A nanobody against an actinomycete thioredoxin family protein

A tyrosine on a strand was the landmark of this site, offering both an aromatic face and a hydroxyl group. It belonged to our target, a thioredoxin family protein from Actinomycetes, or possibly one domain of it. Every structure and binding outcome here was predicted by computation, and none was measured.

The target sequence was: MTRQRRQIILLTQADCALCDHAKRVLVRVAADHPLAVEEIGLDTPAGRDLAVRHGVLFAPGVLLDGTPFGYGRLSEKKLRKALTRHAPPRTHE

The starting nanobody was: EVQLVESGGGLVQPGGSLRLSCAASGSISNIDAMAWYRQAPGKGRELVAGIASDGSTNYADSVKGRFTISRDNAKNTLYLQMNSLRPEDTAVYYCAFREGADGGGWGPPYWGQGTLVTVSS

Computed backbone of the complex, before any changes:
Amino acid sequence: MTRQRRQIILLTQADCALCDHAKRVLVRVAADHPLAVEEIGLDTPAGRDLAVRHGVLFAPGVLLDGTPFGYGRLSEKKLRKALTRHAPPRTHE
Amino acid sequence: EVQLVESGGGLVQPGGSLRLSCAASGSISNIDAMAWYRQAPGKGRELVAGIASDGSTNYADSVKGRFTISRDNAKNTLYLQMNSLRPEDTAVYYCAFREGADGGGWGPPYWGQGTLVTVSS
Repeated sequence: MTRQRRQIILLTQADCALCDHAKRVLVRVAADHPLAVEEIGLDTPAGRDLAVRHGVLFAPGVLLDGTPFGYGRLSEKKLRKALTRHAPPRTHE
Repeated sequence: EVQLVESGGGLVQPGGSLRLSCAASGSISNIDAMAWYRQAPGKGRELVAGIASDGSTNYADSVKGRFTISRDNAKNTLYLQMNSLRPEDTAVYYCAFREGADGGGWGPPYWGQGTLVTVSS
């Protein structure tokens, strides 16, 4: 079986340099790990719900496979480590 | 354990001002972000404003130009200056603090119990 694609939700806002940094990190990591990245604005109902549910205090917020990963400046090293240790919720049964 | 205590809420007329405060009791050695949220009756809680350890800030579009988040470095206290208040600002306001974490993901933030702001003529 090939490695299953991991899901990233990136919570963003306008005029956000750290959001731009996070996008660049995600492009680099996607070259080595299969990722599906969805960007959701904090000014949308869905983005607000996710921010409250997961305690996102500052943009950008990052969810990995539906669970909180980080907010603010995204660390490429930390993300790569998490992708090698954690599998998504599994079983195709 | 750390407790966050909000104060400064109350009843105010439209166009008025209030200043909310949030102080931490106990020891927080490495705060990487602080924020104000609010929850209006019958609605979901929403992020109002945040401030990061480097002093950078963010605001919900609905409060830009009217609200100012700040912190007092000497007192480890978070503030929200609310000017030009409108009835739609009526809500319970909560502060939240988060410690920085080494090498792992994040844990949940500390939450205050909330302070009520009512804007009514």

Numbering ran sequentially along each chain, without an antibody scheme. That tyrosine was the target's Y71, and it met the binder's D32, A33, R98 and W106. In a target loop, L57 lay against the binder's A33 and A35, and F58 against the binder's A52 and N58. Each mutant carried substitutions in the binder and was compared with the template, the best design up to that point.

The G100→P mutant was predicted to be a weaker binder than the starting template, and was set aside. This CDR3 glycine had no steady contact with the target, and the mutant gave no reliable pose. Proline may have restricted a backbone that needed to bend.

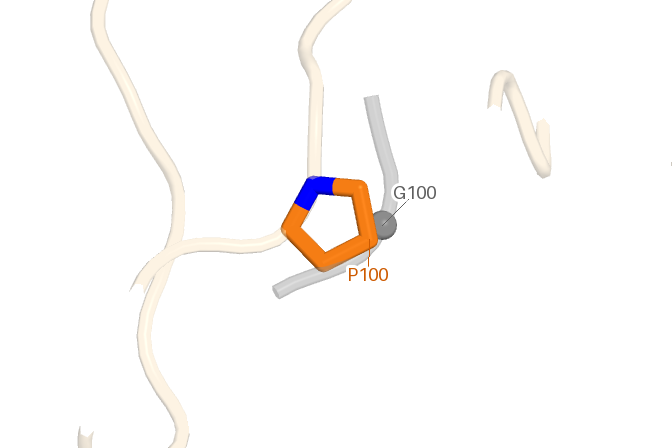
G100→P laid onto the earlier pose, with no target residue near enough to draw; close-ups show old side chains in gray, new ones in orange and target residues in blue. The close-ups each come from a single predicted structure, whose polar contacts are dashed; the text follows the consensus of the predictions, so the two can differ.

A52→I, in CDR2, improved predicted binding. Alanine had rested on the target's F58, and isoleucine reached both F58 and Y71, so the larger nonpolar side chain probably filled space beside the rings. The binder's A96, R98 and P109 also settled against the target's L57, although its G104 lost a backbone hydrogen bond to the target's K78. This mutant became the template.

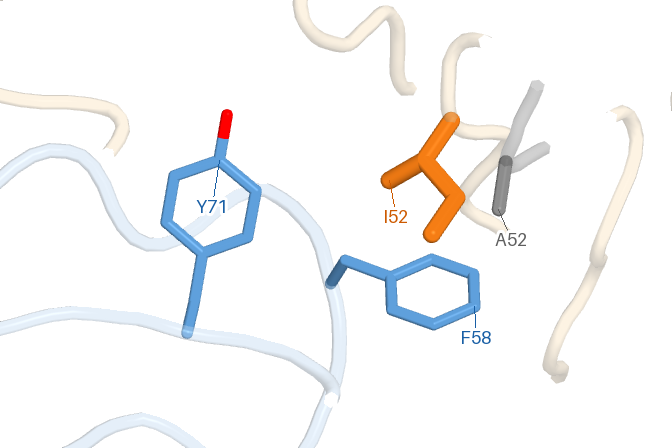
A52→I with the target's F58 and Y71.

S56→R with G100→K brought a large loss in predicted affinity. The CDR2 serine had only grazed the target's F58, the CDR3 glycine had no steady partner, and the mutant could not be placed with confidence. The old contacts did not explain so large a loss.

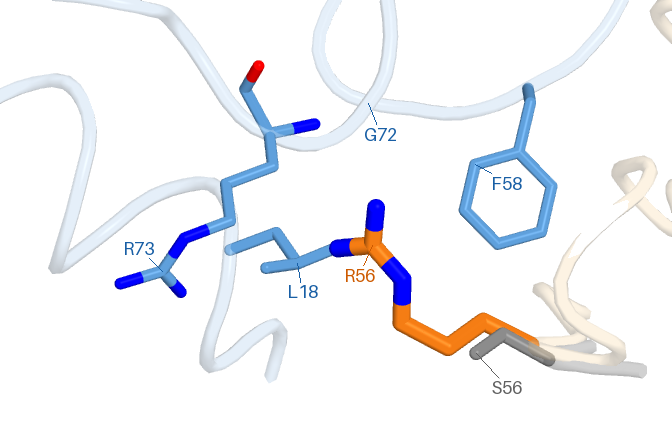
S56→R laid onto the earlier pose, with the target's L18, F58, G72 and R73.

The mutant with R98→D and A101→R, both in CDR3, was a stronger binder than the template in the model. R98 had hydrogen bonded to the backbone of the target's G55 and leaned on L57 and Y71. Aspartate kept only Y71, but now hydrogen bonded to it, while the binder's D32 lost its own bond there. Position 101 had no steady contact before or after. In the framework, R45 met the target's V52, and D61 traded one like-charged target neighbor, D15, for another, D43. A carboxylate plausibly suited the tyrosine hydroxyl, but neither substitution was isolated. Both entered the template.

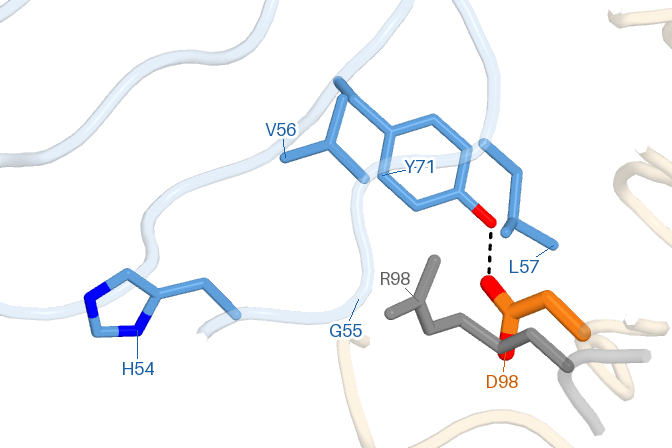
R98→D with the target's H54, G55, V56, L57 and Y71.

A33→G with D98→K weakened predicted binding. In CDR1, removing the methyl group at 33 left only a faint touch on the target's L57 and Y71. Lysine at 98 lay against both but lacked aspartate's hydrogen bond to Y71, which the binder's D32 took up again. Either loss could have mattered, and the template stayed.

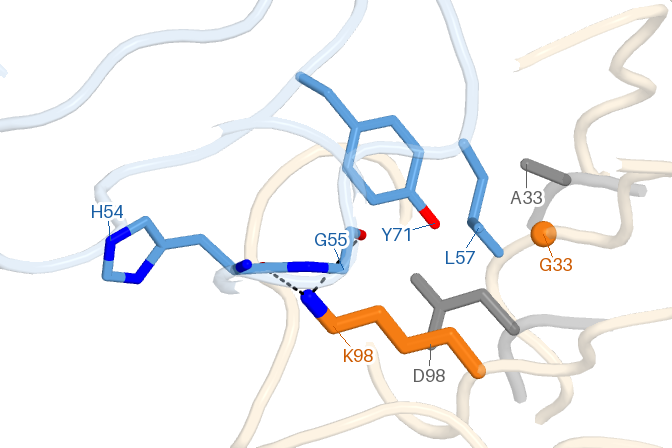
D98→K and A33→G with the target's H54, G55, L57 and Y71.

For A35→P with A96→V, computed affinity fell sharply. Both alanines, in CDR1 and CDR3 respectively, had sat against the target's L57, and no dependable pose remained. Proline might have disturbed the binder's backbone, or valine might have crowded the leucine.

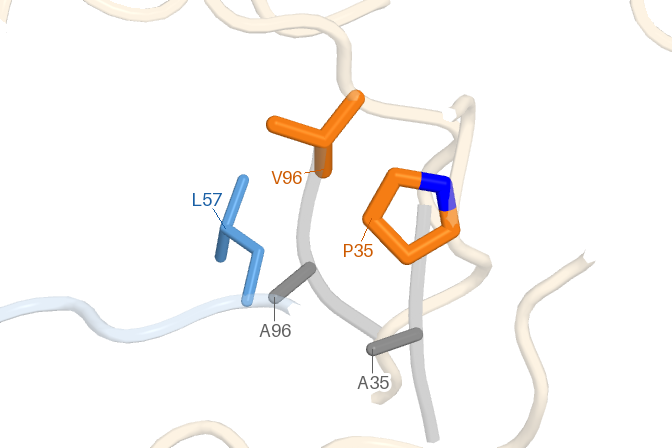
A35→P and A96→V with the target's L57.

The mutant with I52→L and D98→P was about level with the template in predicted binding, and was not adopted. Leucine kept the contact with the target's F58. Proline gave up Y71 and rested on the target's L57 instead. The aspartate's hydrogen bond therefore seemed replaceable, at least in this pairing.

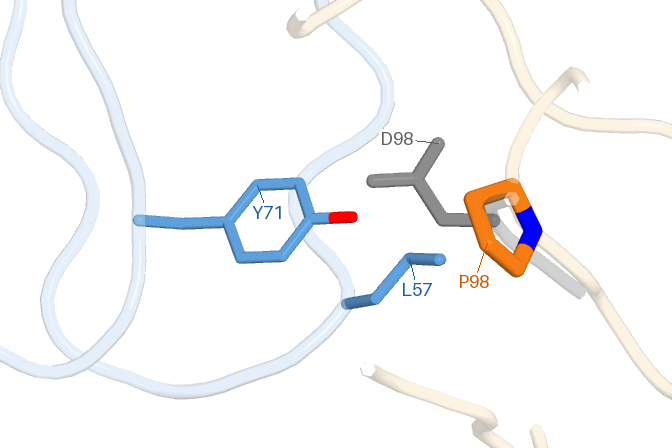
D98→P with the target's L57 and Y71.

I52→K with A96→W greatly weakened predicted binding. The old side chains had made nonpolar contacts with the target's F58 and L57 respectively, and the mutant had no convincing pose. A charge beside the ring and a bulky indole beside the leucine were both plausible causes.

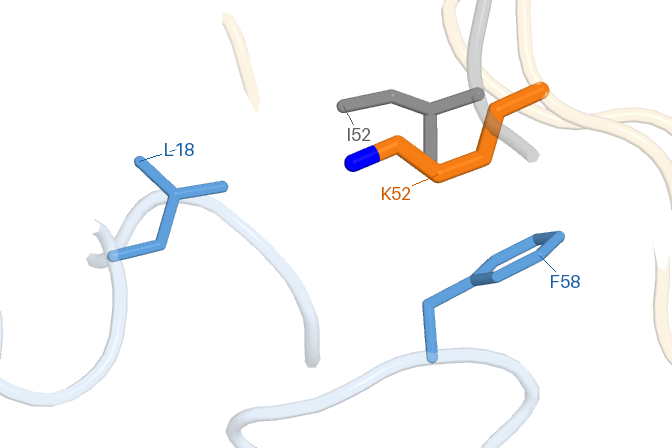
I52→K with the target's L18 and F58.

G50→Y with S56→D, both in CDR2, gave a steep drop in modelled affinity. The glycine had brushed the target's L57 and F58, and the serine F58 alone. With no trustworthy pose to inspect, we could only suspect that tyrosine lacked room or that aspartate was a poor neighbor for the ring.

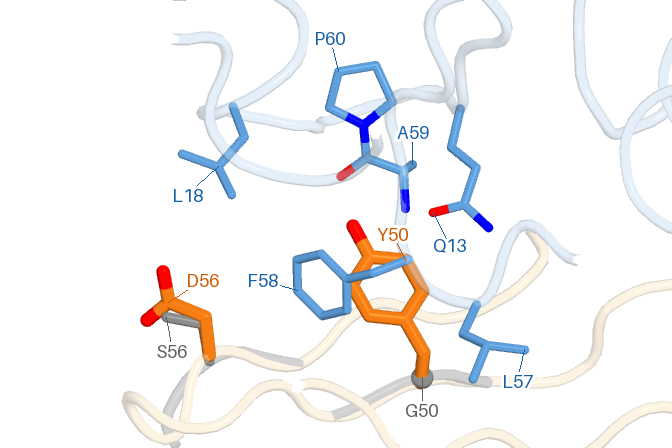
G50→Y and S56→D laid onto the earlier pose, with the target's Q13, L18, L57, F58, A59 and P60.

The mutant with I52→K and D98→P was predicted to bind far more weakly than the template. Lysine still lay on the target's F58 and proline again moved from Y71 to L57, while the binder's L47 lost touch with L57. Here we had a clean comparison, because the same proline had been tolerated alongside L52. That pointed to the lysine, probably because its charge was costly in a nonpolar setting.

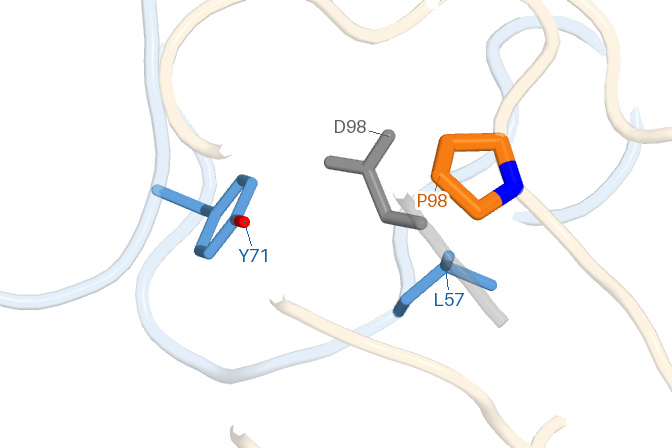
D98→P with the target's L57 and Y71.

I51→N with S56→N, in CDR2, severely weakened binding in the prediction. Position 51 barely reached the target's F58 either way, and N56 actually made fuller contact with it than serine had. The contacts did not account for the loss, though I51 usually points into a nanobody's core, where asparagine would be unwelcome.

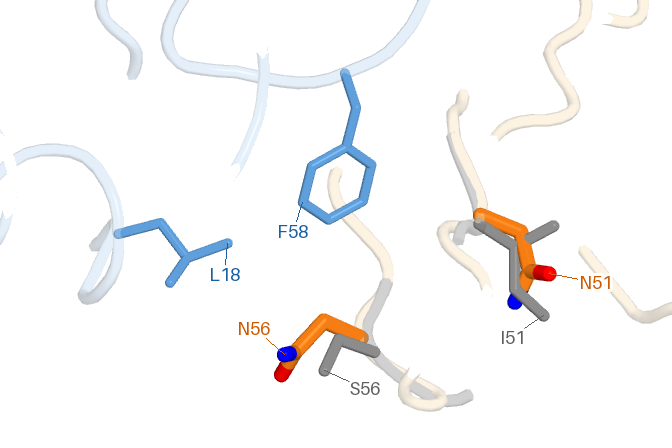
S56→N and I51→N with the target's L18 and F58.

M34→L with W106→N produced no clear change in predicted affinity. In CDR1, leucine skimmed the target's L57 as methionine had. In CDR3, asparagine abandoned the tryptophan's contacts with the target's P68 and F69, suggesting that the large ring was dispensable. The template was kept.

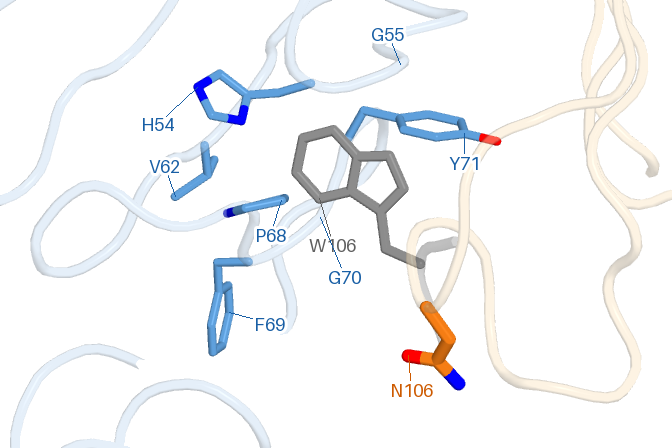
W106→N with the target's H54, G55, V62, P68, F69, G70 and Y71.

The mutant with G50→Y and A96→S was a much weaker binder than the template by prediction. Both original residues had lain near the target's L57, and the mutant found no reliable pose. Tyrosine at 50 had now accompanied the same result with different partners, which cast suspicion on it without clearing the serine.

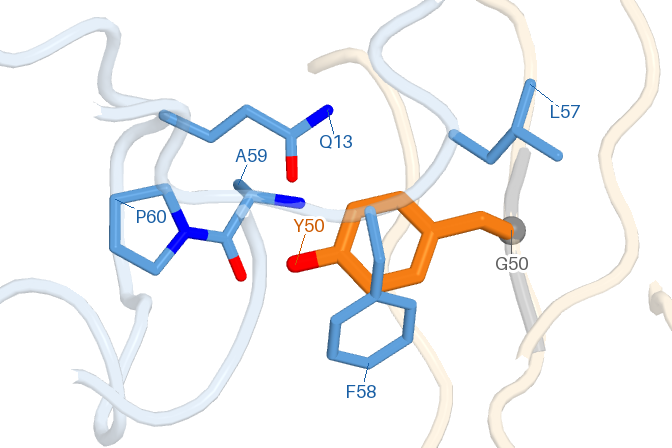
G50→Y laid onto the earlier pose, with the target's Q13, L57, F58, A59 and P60.

D102→F had no appreciable effect on predicted binding, and was not kept. Neither side chain at this CDR3 position held a steady contact with the target, so the added ring apparently had nothing to lie against.

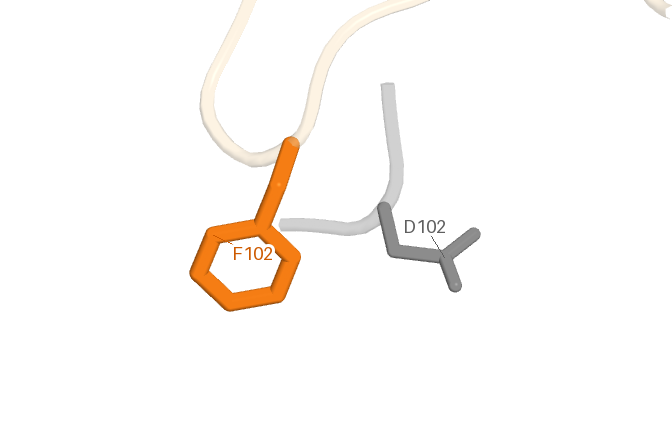
D102→F, with no target residue near enough to draw.

A33→V with W106→Y brought a gain in computed affinity. Valine kept alanine's contacts with the target's L57 and Y71, and may have filled that space more snugly. Tyrosine left the target's P68 and F69 and only lightly touched Y71 and K78. The credit could not be divided, and both substitutions joined the template.

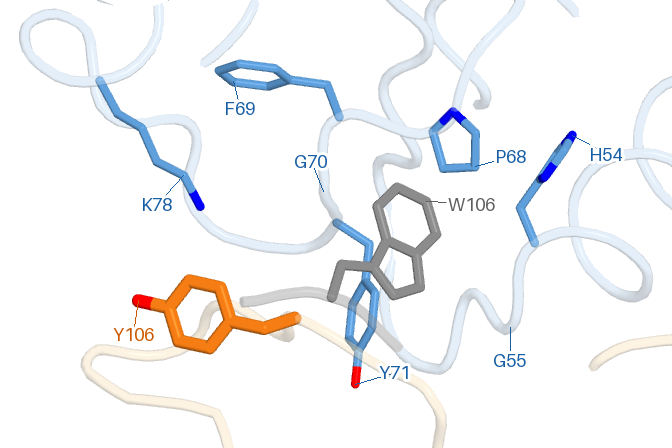
W106→Y with the target's H54, G55, P68, F69, G70, Y71 and K78.

The mutant with I51→L and G105→A was predicted to be weaker than this new template. Position 51 stayed at the fringe of the target's F58. In CDR3, G105 had made a backbone-to-backbone hydrogen bond with the target's Y71, and alanine lost it. That bond may have needed glycine's flexibility, although the leucine could also have contributed.

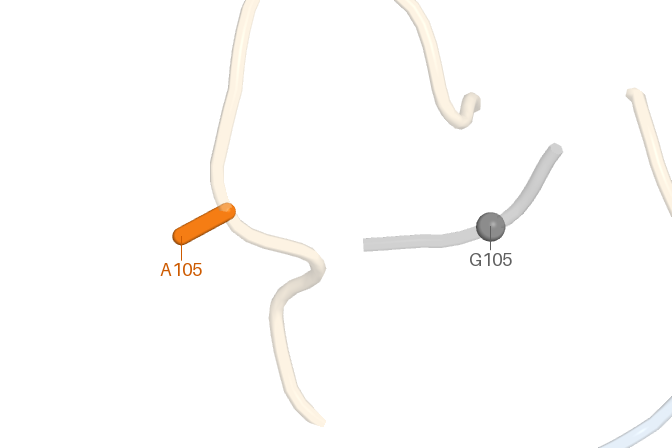
G105→A, with the old binder laid onto the new pose and no target residue near enough to draw.

S56→A with Y106→F weakened modelled binding. Alanine grazed the target's F58 as serine had, while phenylalanine exchanged light contacts with the target's Y71 and K78 for an equally light one with G70. Each substitution removed a hydroxyl, but these marginal contacts offered no clear explanation.

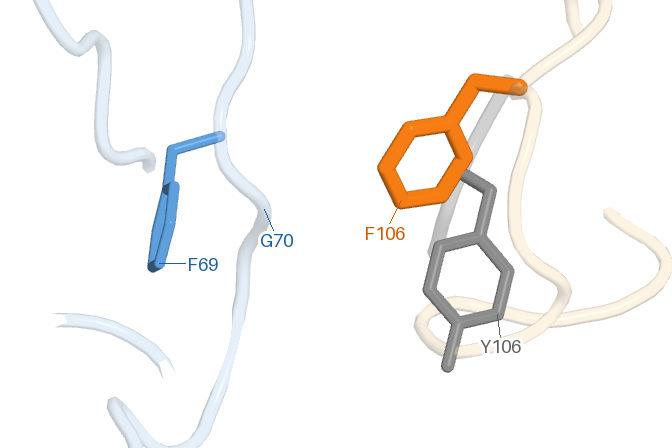
Y106→F, with the old binder laid onto the new pose, beside the target's F69 and G70.

G50→E, on its own, caused a large loss in predicted affinity. Where glycine had just touched the target's L57 and F58, glutamate left no credible pose. Taken with the tyrosine mutants, this suggested that there was little room for a large side chain, charged or aromatic.

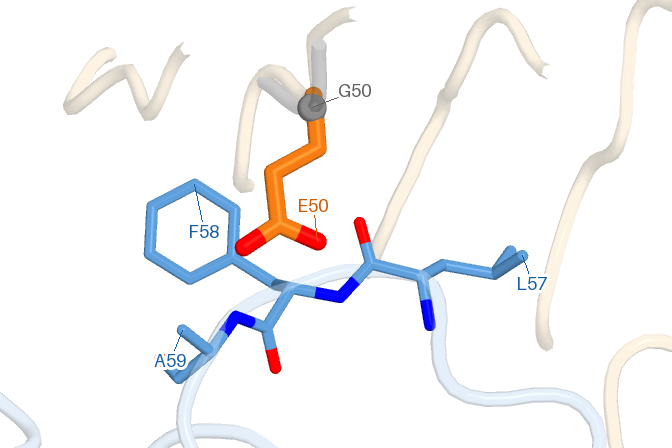
G50→E laid onto the earlier pose, with the target's L57, F58 and A59.

The Y59→W mutant was a weaker binder than the template in the model. This CDR2 position went from brushing the target's Q13 to bonding with it through the backbone. However, the binder's K64 lost its hydrogen bond to the backbone of the target's A14 and its salt bridge with D15, which probably outweighed the new bond.

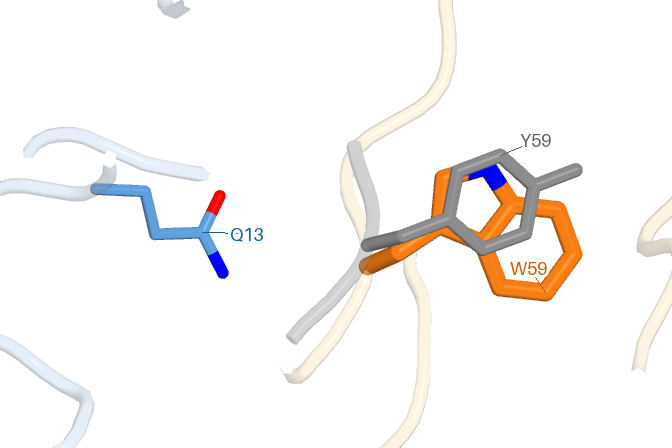
Y59→W with the target's Q13.

The best design overall was therefore the template carrying A33→V, A52→I, R98→D, A101→R and W106→Y. It was predicted to bind far better than the starting nanobody, with a confidently modelled interface.

Its sequence was: EVQLVESGGGLVQPGGSLRLSCAASGSISNIDVMAWYRQAPGKGRELVAGIISDGSTNYADSVKGRFTISRDNAKNTLYLQMNSLRPEDTAVYYCAFDEGRDGGGYGPPYWGQGTLVTVSS

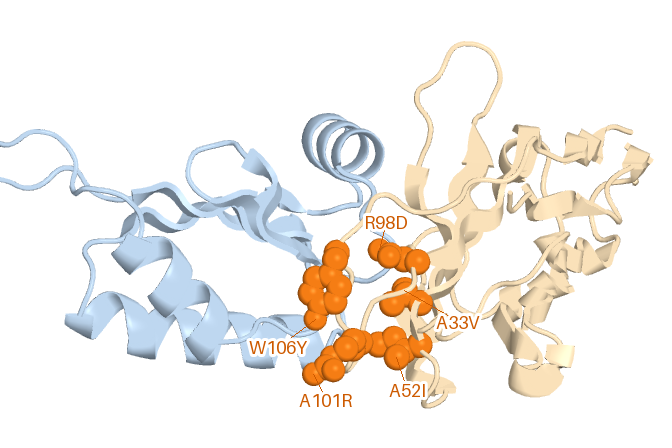
The whole final complex, with the target in pale blue, the binder in pale orange and the side chains that differ from the start as orange spheres.

So what did this target want? The predictions favored a close nonpolar fit around its L57, F58 and Y71. The binder's V33, A35, Y37, L47, A96 and P109 surrounded L57, and its I52 and N58 covered F58. Position 52 called for a branched hydrophobic side chain, and position 50 was best left as glycine. The small alanines at 35 and 96 also looked worth keeping, although they were only changed in pairs.

Polar contacts framed that patch in the favored design. The target's Y71 hydrogen bonded with the binder's D98, which seemed replaceable, and with the backbone of G105, while the backbones of the binder's D102 and G103 held the target's R73. From the framework, Y37 bonded to the target's backbone, and E46 and K64 formed salt bridges with the target's R48 and D15 respectively. The predictions argued against bulk at binder position 50, lysine at 52, proline at 100 and changes that broke the K64 contacts, and they gave no reward for an aromatic side chain at 102, where it found no partner.